Q: Which surface of the target, a Knr4/Smi1-like domain-containing protein from Bacillota, does this 76-residue minibinder cover?

Target sequence: MWQSKLNEIKREKKLYEEEINIGAVEKEISDFEKKVLEEFKCKLPEDYKDVLRIINGIEFNGFILYGIDEEILKDKPNQQINGFLELNHIWHENVEQKKYLFLGESNISWYVYDLKSRKFLELDNPSGEKIGVFKNFNELFTNLLEDALS

Starting binder: GGVTKEDLREAIKSLEARDDTSAAHGLALVILNRFLRKLENGIPPTRSEKSVYLRNLANFKDDPFVRKVIEKLEAQ

A: The binder's second and third helices lie across a hydrophobic patch formed by the target's Leu87, Ile90, Trp91 and Trp110, bordered by glutamates and a loop running from Asn125 to Gly128. All the structures and binding outcomes here are computed, not measured.

Q: Binder Asn59, in a loop, hydrogen-bonds to target Asn125. Is N59F predicted to improve on the starting sequence?

A: No, it is a large step backward. The mutant has no reliable modelled placement, but phenylalanine cannot make that hydrogen bond, which may explain the loss.

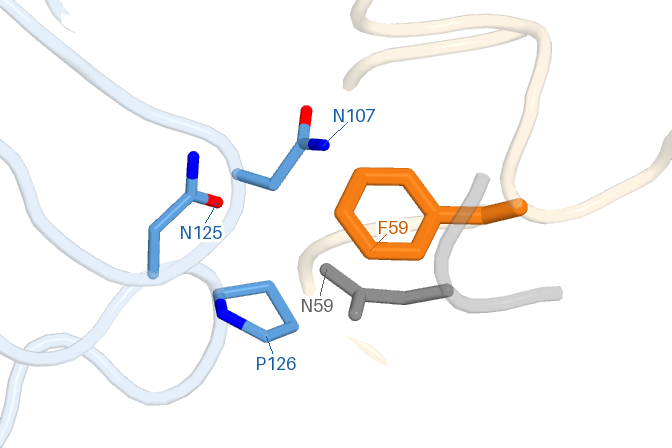
N59F beside target Asn107, Asn125 and Pro126, with the old side chain gray, the new one orange and target residues blue. Dashes in these pictures mark polar contacts in a single prediction; only those that persist from model to model count as bonds in the text.

Q: What is the net effect of N59D, which offers target Asn125 a partner of similar shape?

A: A large net loss in predicted binding, with no dependable pose. Aspartate lacks the amide's hydrogen-bond donor and brings negative charge to an acidic surface; either could matter.

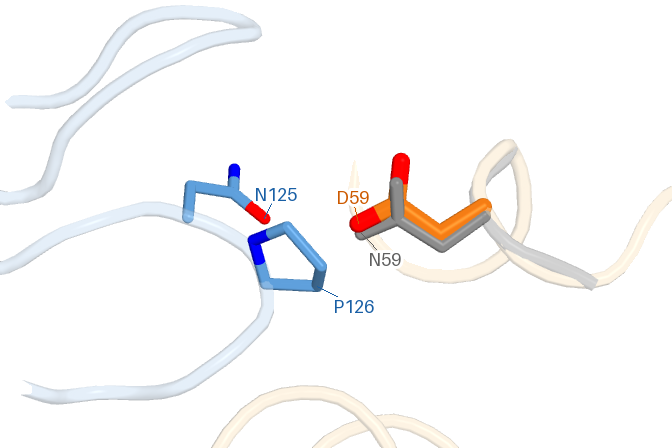
N59D overlaid on the parent's pose, with target Asn125 and Pro126.

Q: Binder Ile31 touches target Trp91, Arg34 meets target Ile90 and Glu93, and Glu49 sits near the like-charged target Glu86. Would I31K/R34V/E49N make a poorer binder?

A: Yes, a far poorer one by prediction, and its position is uncertain. Lysine in a hydrophobic site and the loss of Arg34's salt bridge may outweigh any relief from repulsion, but the effects cannot be separated.

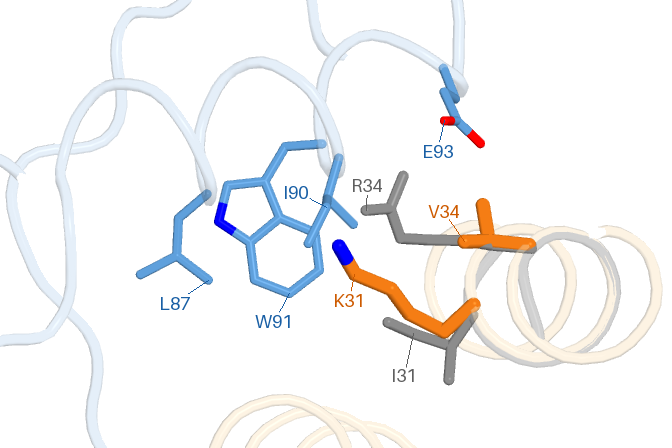
I31K and R34V overlaid on the parent's pose, with target Leu87, Ile90, Trp91 and Glu93.

Q: Arg55, on the binder's third helix, touches target Ile64, hydrogen-bonds to Asn82 and forms a salt bridge with Glu105. Is R55Y an improvement?

A: No, predicted binding falls sharply, and no clear arrangement emerges. Tyrosine probably cannot replace a long, charged side chain that serves both polar partners.

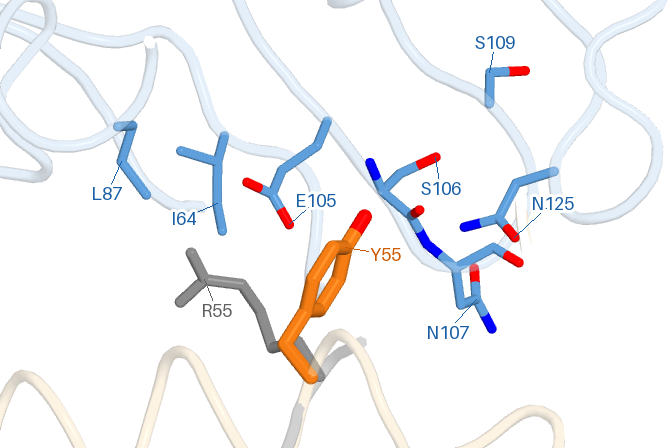
R55Y overlaid on the parent's pose, near target Ile64, Leu87, Glu105 and Asn125.

Q: Back at binder Asn59, the partner of target Asn125, what does N59V do overall?

A: It gives a net loss in predicted binding. The geometry is unresolved, though valine is another side chain unable to supply the amide's hydrogen bond.

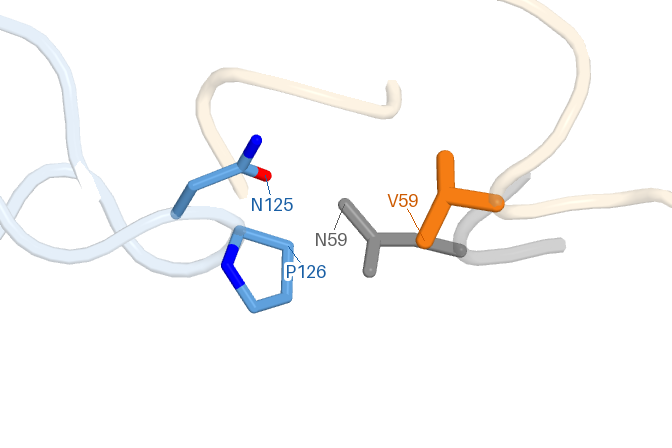
N59V with target Asn125 and Pro126.

Q: Val30, on the binder's second helix, rests against target Ile90, Glu93 and Asn94. Suppose V30H is present: is binding poorer?

A: Yes, it is predicted to be poorer. There is no trustworthy pose to inspect, but histidine may be too bulky or polar for this spot.

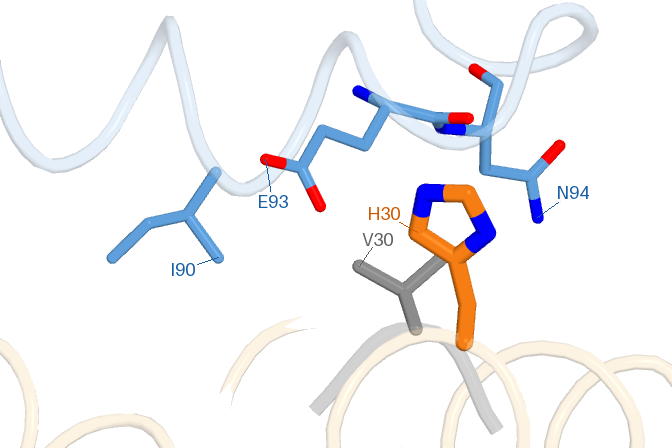
V30H with target Ile90, Glu93 and Asn94.

Q: Ala23, on the same helix, touches target Trp110 and makes backbone hydrogen bonds with Pro126 and Ser127. Does A23M improve matters?

A: Yes, it is a large predicted improvement, and becomes the parent sequence, the one that is built on and compared against. Methionine keeps the backbone bonds and Trp110 contact while reaching target Gln97, Phe102, Leu123 and Gly128. Binder Ala24 also gains contact with Trp110. The flexible, nonpolar chain appears to fill a pocket that alanine leaves mostly empty.

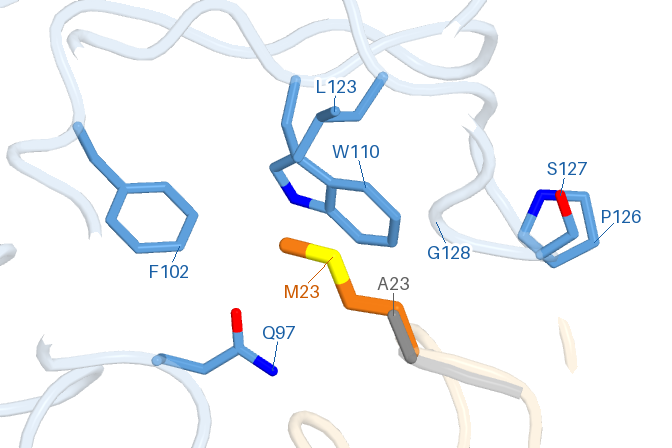
A23M among target Gln97, Phe102, Trp110, Leu123 and Pro126 to Gly128.

Q: Binder Arg37 and Arg55 pair with target Glu93 and Glu105, respectively, and Asn59 with target Asn125. What is the net effect of R37K/R55I/N59E?

A: A heavy loss in computed binding, without a settled pose. R37K keeps its charge, so the other substitutions, both at positions already seen to be sensitive, are likelier causes, though neither is isolated.

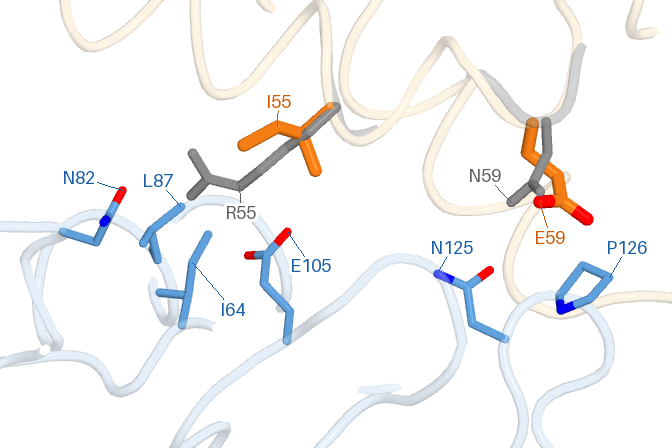
R55I and N59E overlaid on the parent's pose, near target Ile64, Asn82, Glu105 and Asn125.

Q: Binder Ala24 lies against target Trp110 and Pro126, with a backbone bond to the latter. Would A24K weaken binding?

A: Yes, the prediction is far weaker. Lysine keeps those contacts and hydrogen-bonds to target Asn125, but binder Asn59 loses its own bond to that residue, and binder Asn56 loses its bond to target Glu105. The longer side chain seems to disrupt a polar network worth more than its new bond.

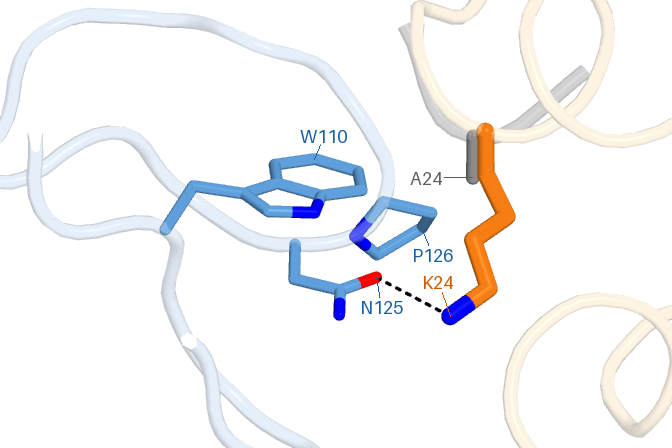
A24K with target Trp110, Asn125 and Pro126.

Q: Is R37V, which removes a salt bridge from the binder's second helix to target Glu93, predicted to beat the parent sequence?

A: No, they are roughly equal, and the parent stays. Valine makes no lasting target contact. The bridge may be dispensable because binder Arg34 also pairs with Glu93.

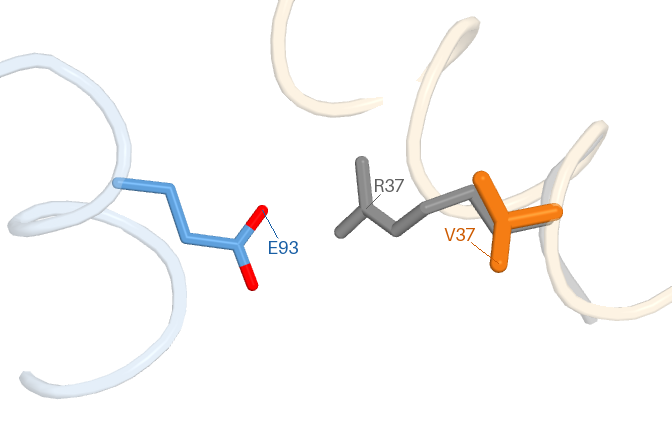
R37V with target Glu93.

Q: Binder Met23 occupies the pocket by target Trp110, Glu49 neighbors target Glu86, and Asn59 bonds to target Asn125. Where does M23Y/E49Y/N59T leave binding?

A: At a large predicted loss, with no credible placement. A rigid tyrosine might not fit the pocket, and threonine might miss Asn125, but no single substitution can be blamed.

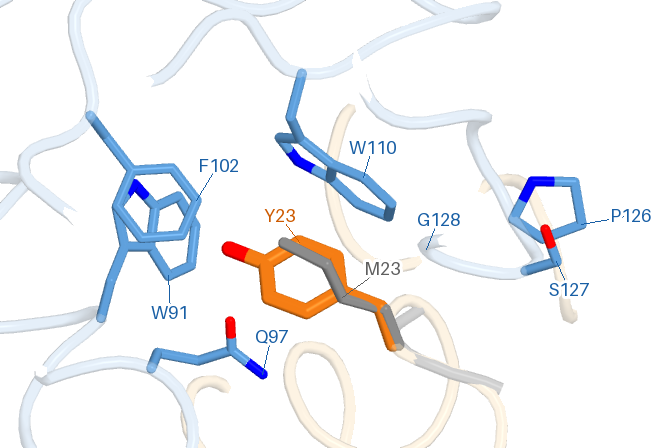
M23Y overlaid on the parent's pose, near target Trp91, Gln97, Phe102 and Trp110.

Q: In the parent sequence, Val52 on the third helix touches target Leu87. With V52F, is the binder poorer?

A: No, it is predicted to be better, and V52F is carried forward. The ring reaches target Leu87, Ile90, Trp91 and Glu105, probably covering the hydrophobic patch more fully. Binder Met23 gains contact with target Trp91, and binder Thr46 and Asn56 gain hydrogen bonds to target Glu86 and Trp110, respectively. In exchange, binder Leu27 loses touch with Trp110, and binder Ile31 and Asn56 with Trp91.

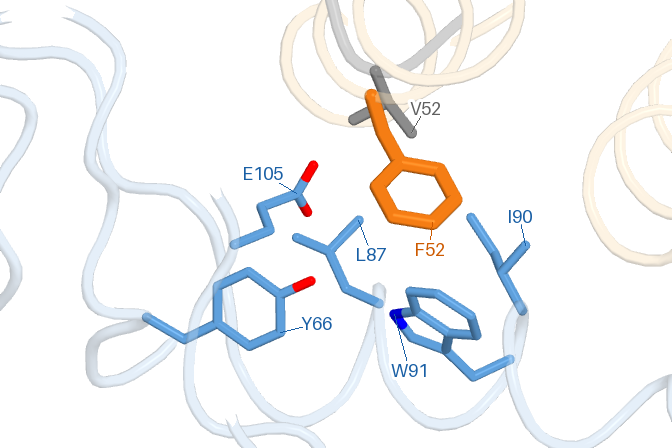
V52F with target Tyr66, Leu87, Ile90, Trp91 and Glu105.

Q: Binder Phe35 has no persistent target contact, Ser48 grazes target Ile81 to Gly83, Glu86 and Leu87, and binder Tyr53 brushes target Ile90. Is F35Y/S48V/Y53F an improvement?

A: Yes, a predicted improvement, and all three join the parent sequence. Val48 settles against target Glu86 and Leu87, and binder Arg47 gains a salt bridge to target Glu70. Tyr35 stays off the interface, and Phe53 still only brushes Ile90. Firmer packing by valine is a plausible reason, but the credit belongs to the set.

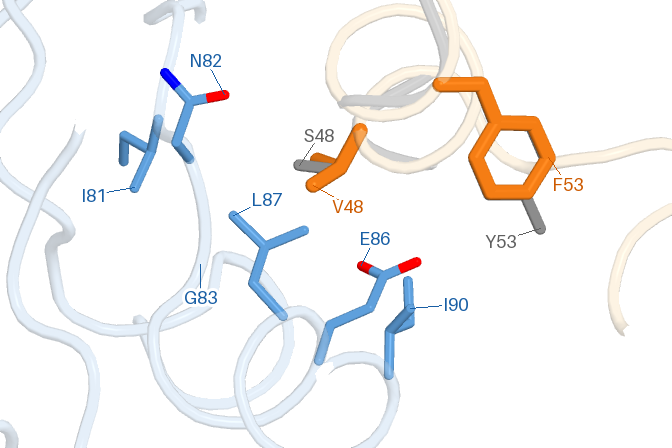
S48V and Y53F with target Ile81 to Gly83, Glu86, Leu87 and Ile90.

Q: Binder Arg37 still pairs with target Glu93. What net effect does R37P have?

A: Essentially none on predicted binding, and it is not kept. Proline has no stable target contact, again suggesting that the bridge is optional. Proline often disturbs helices, and the contacts do not explain its tolerance here.

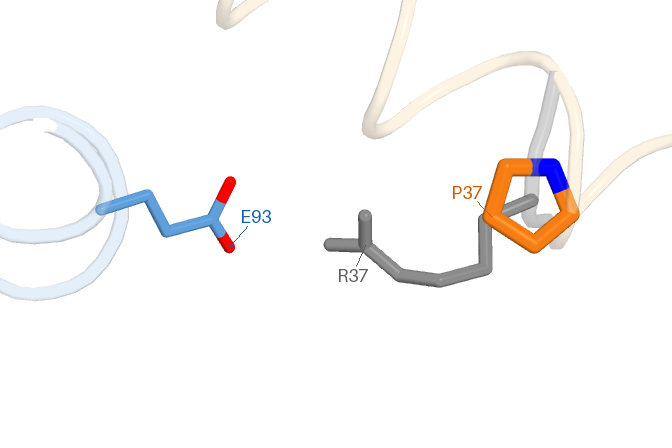
R37P with target Glu93.

Q: Ile43 sits in a binder loop with no regular target partner. Would I43E make binding worse?

A: No, it is expected to be about as good as before, and the parent sequence stands. Glutamate also finds no partner, so its charge probably lies too far away to matter.

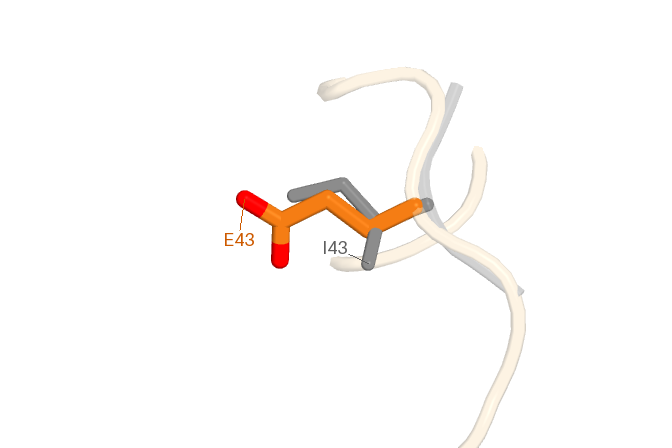
I43E, with no target residue near enough to be drawn.

Q: Val48, on the binder's third helix, lies against target Glu86 and Leu87. Does V48F improve on the parent sequence?

A: No, it is a predicted step backward. The ring contacts target Gln80 and Ile81 instead. Binder Val30 gains contact with target Glu93, but binder Arg47 loses its bridge to target Glu70. Phenylalanine may be too large for valine's niche.

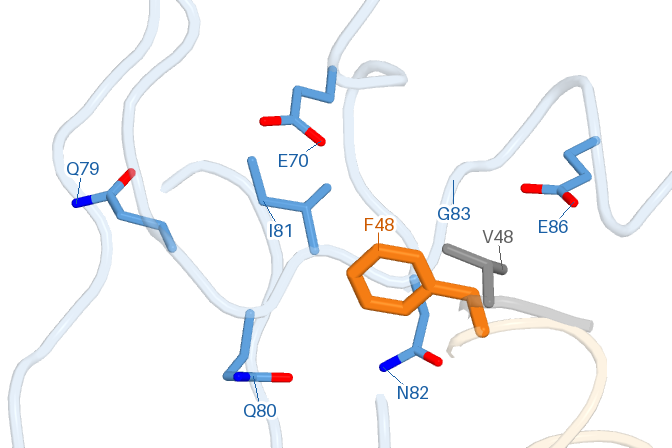
V48F with target Glu70, Gln79 to Gly83 and Glu86.

Q: Arg34, on the binder's second helix, leans on target Ile90 and forms a salt bridge with Glu93. What is the net result of R34H?

A: No appreciable change in predicted binding, so arginine stays. Histidine touches both target residues and hydrogen-bonds to Glu93, which may compensate for the bridge.

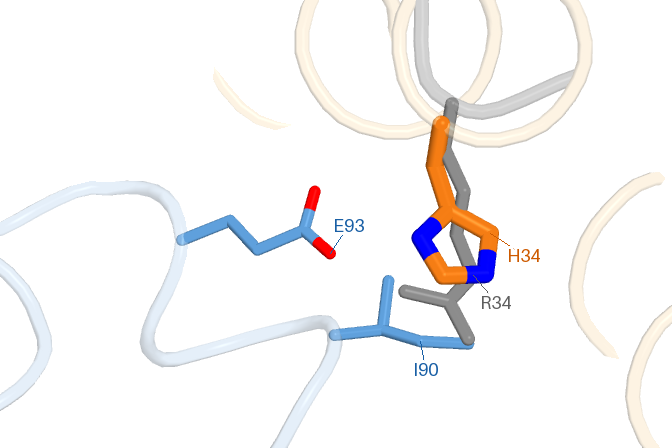
R34H with target Ile90 and Glu93.

Q: Which sequence comes out best overall?

A: The A23M/F35Y/S48V/V52F/Y53F mutant, which has a confidently modelled interface and is predicted to bind far better than the start.

Its sequence: GGVTKEDLREAIKSLEARDDTSMAHGLALVILNRYLRKLENGIPPTRVEKSFFLRNLANFKDDPFVRKVIEKLEAQ

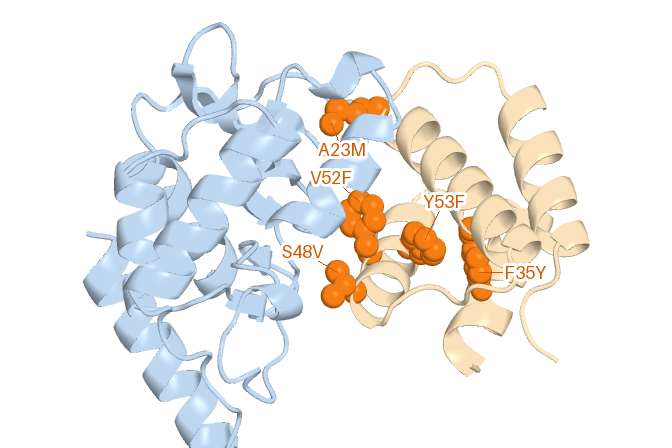
The final complex, with the target pale blue, the binder pale orange and side chains that differ from the start as orange spheres.

Q: What does this target want from a binder?

A: The predictions favor nonpolar side chains sized to their sites: methionine at binder position 23 for the pocket by target Phe102 and Trp110, and phenylalanine at 52 over target Leu87, Ile90 and Trp91. Elsewhere they prefer compact residues, with alanine over lysine at 24, valine over histidine at 30, and valine over phenylalanine at 48.

Around that core, they favor keeping binder Arg55 for target Glu105 and Asn82, and binder Asn59 for target Asn125. The best design also has backbone bonds from positions 23 and 24 to the target's Pro126 loop, and polar links from binder Thr46, Arg47 and Asn56. Binder positions 37 and 43 tolerate the replacements tried, and 34 accepts histidine. The changes to avoid, by these predictions, are replacing Arg55 or Asn59 and adding bulk that costs neighboring polar contacts.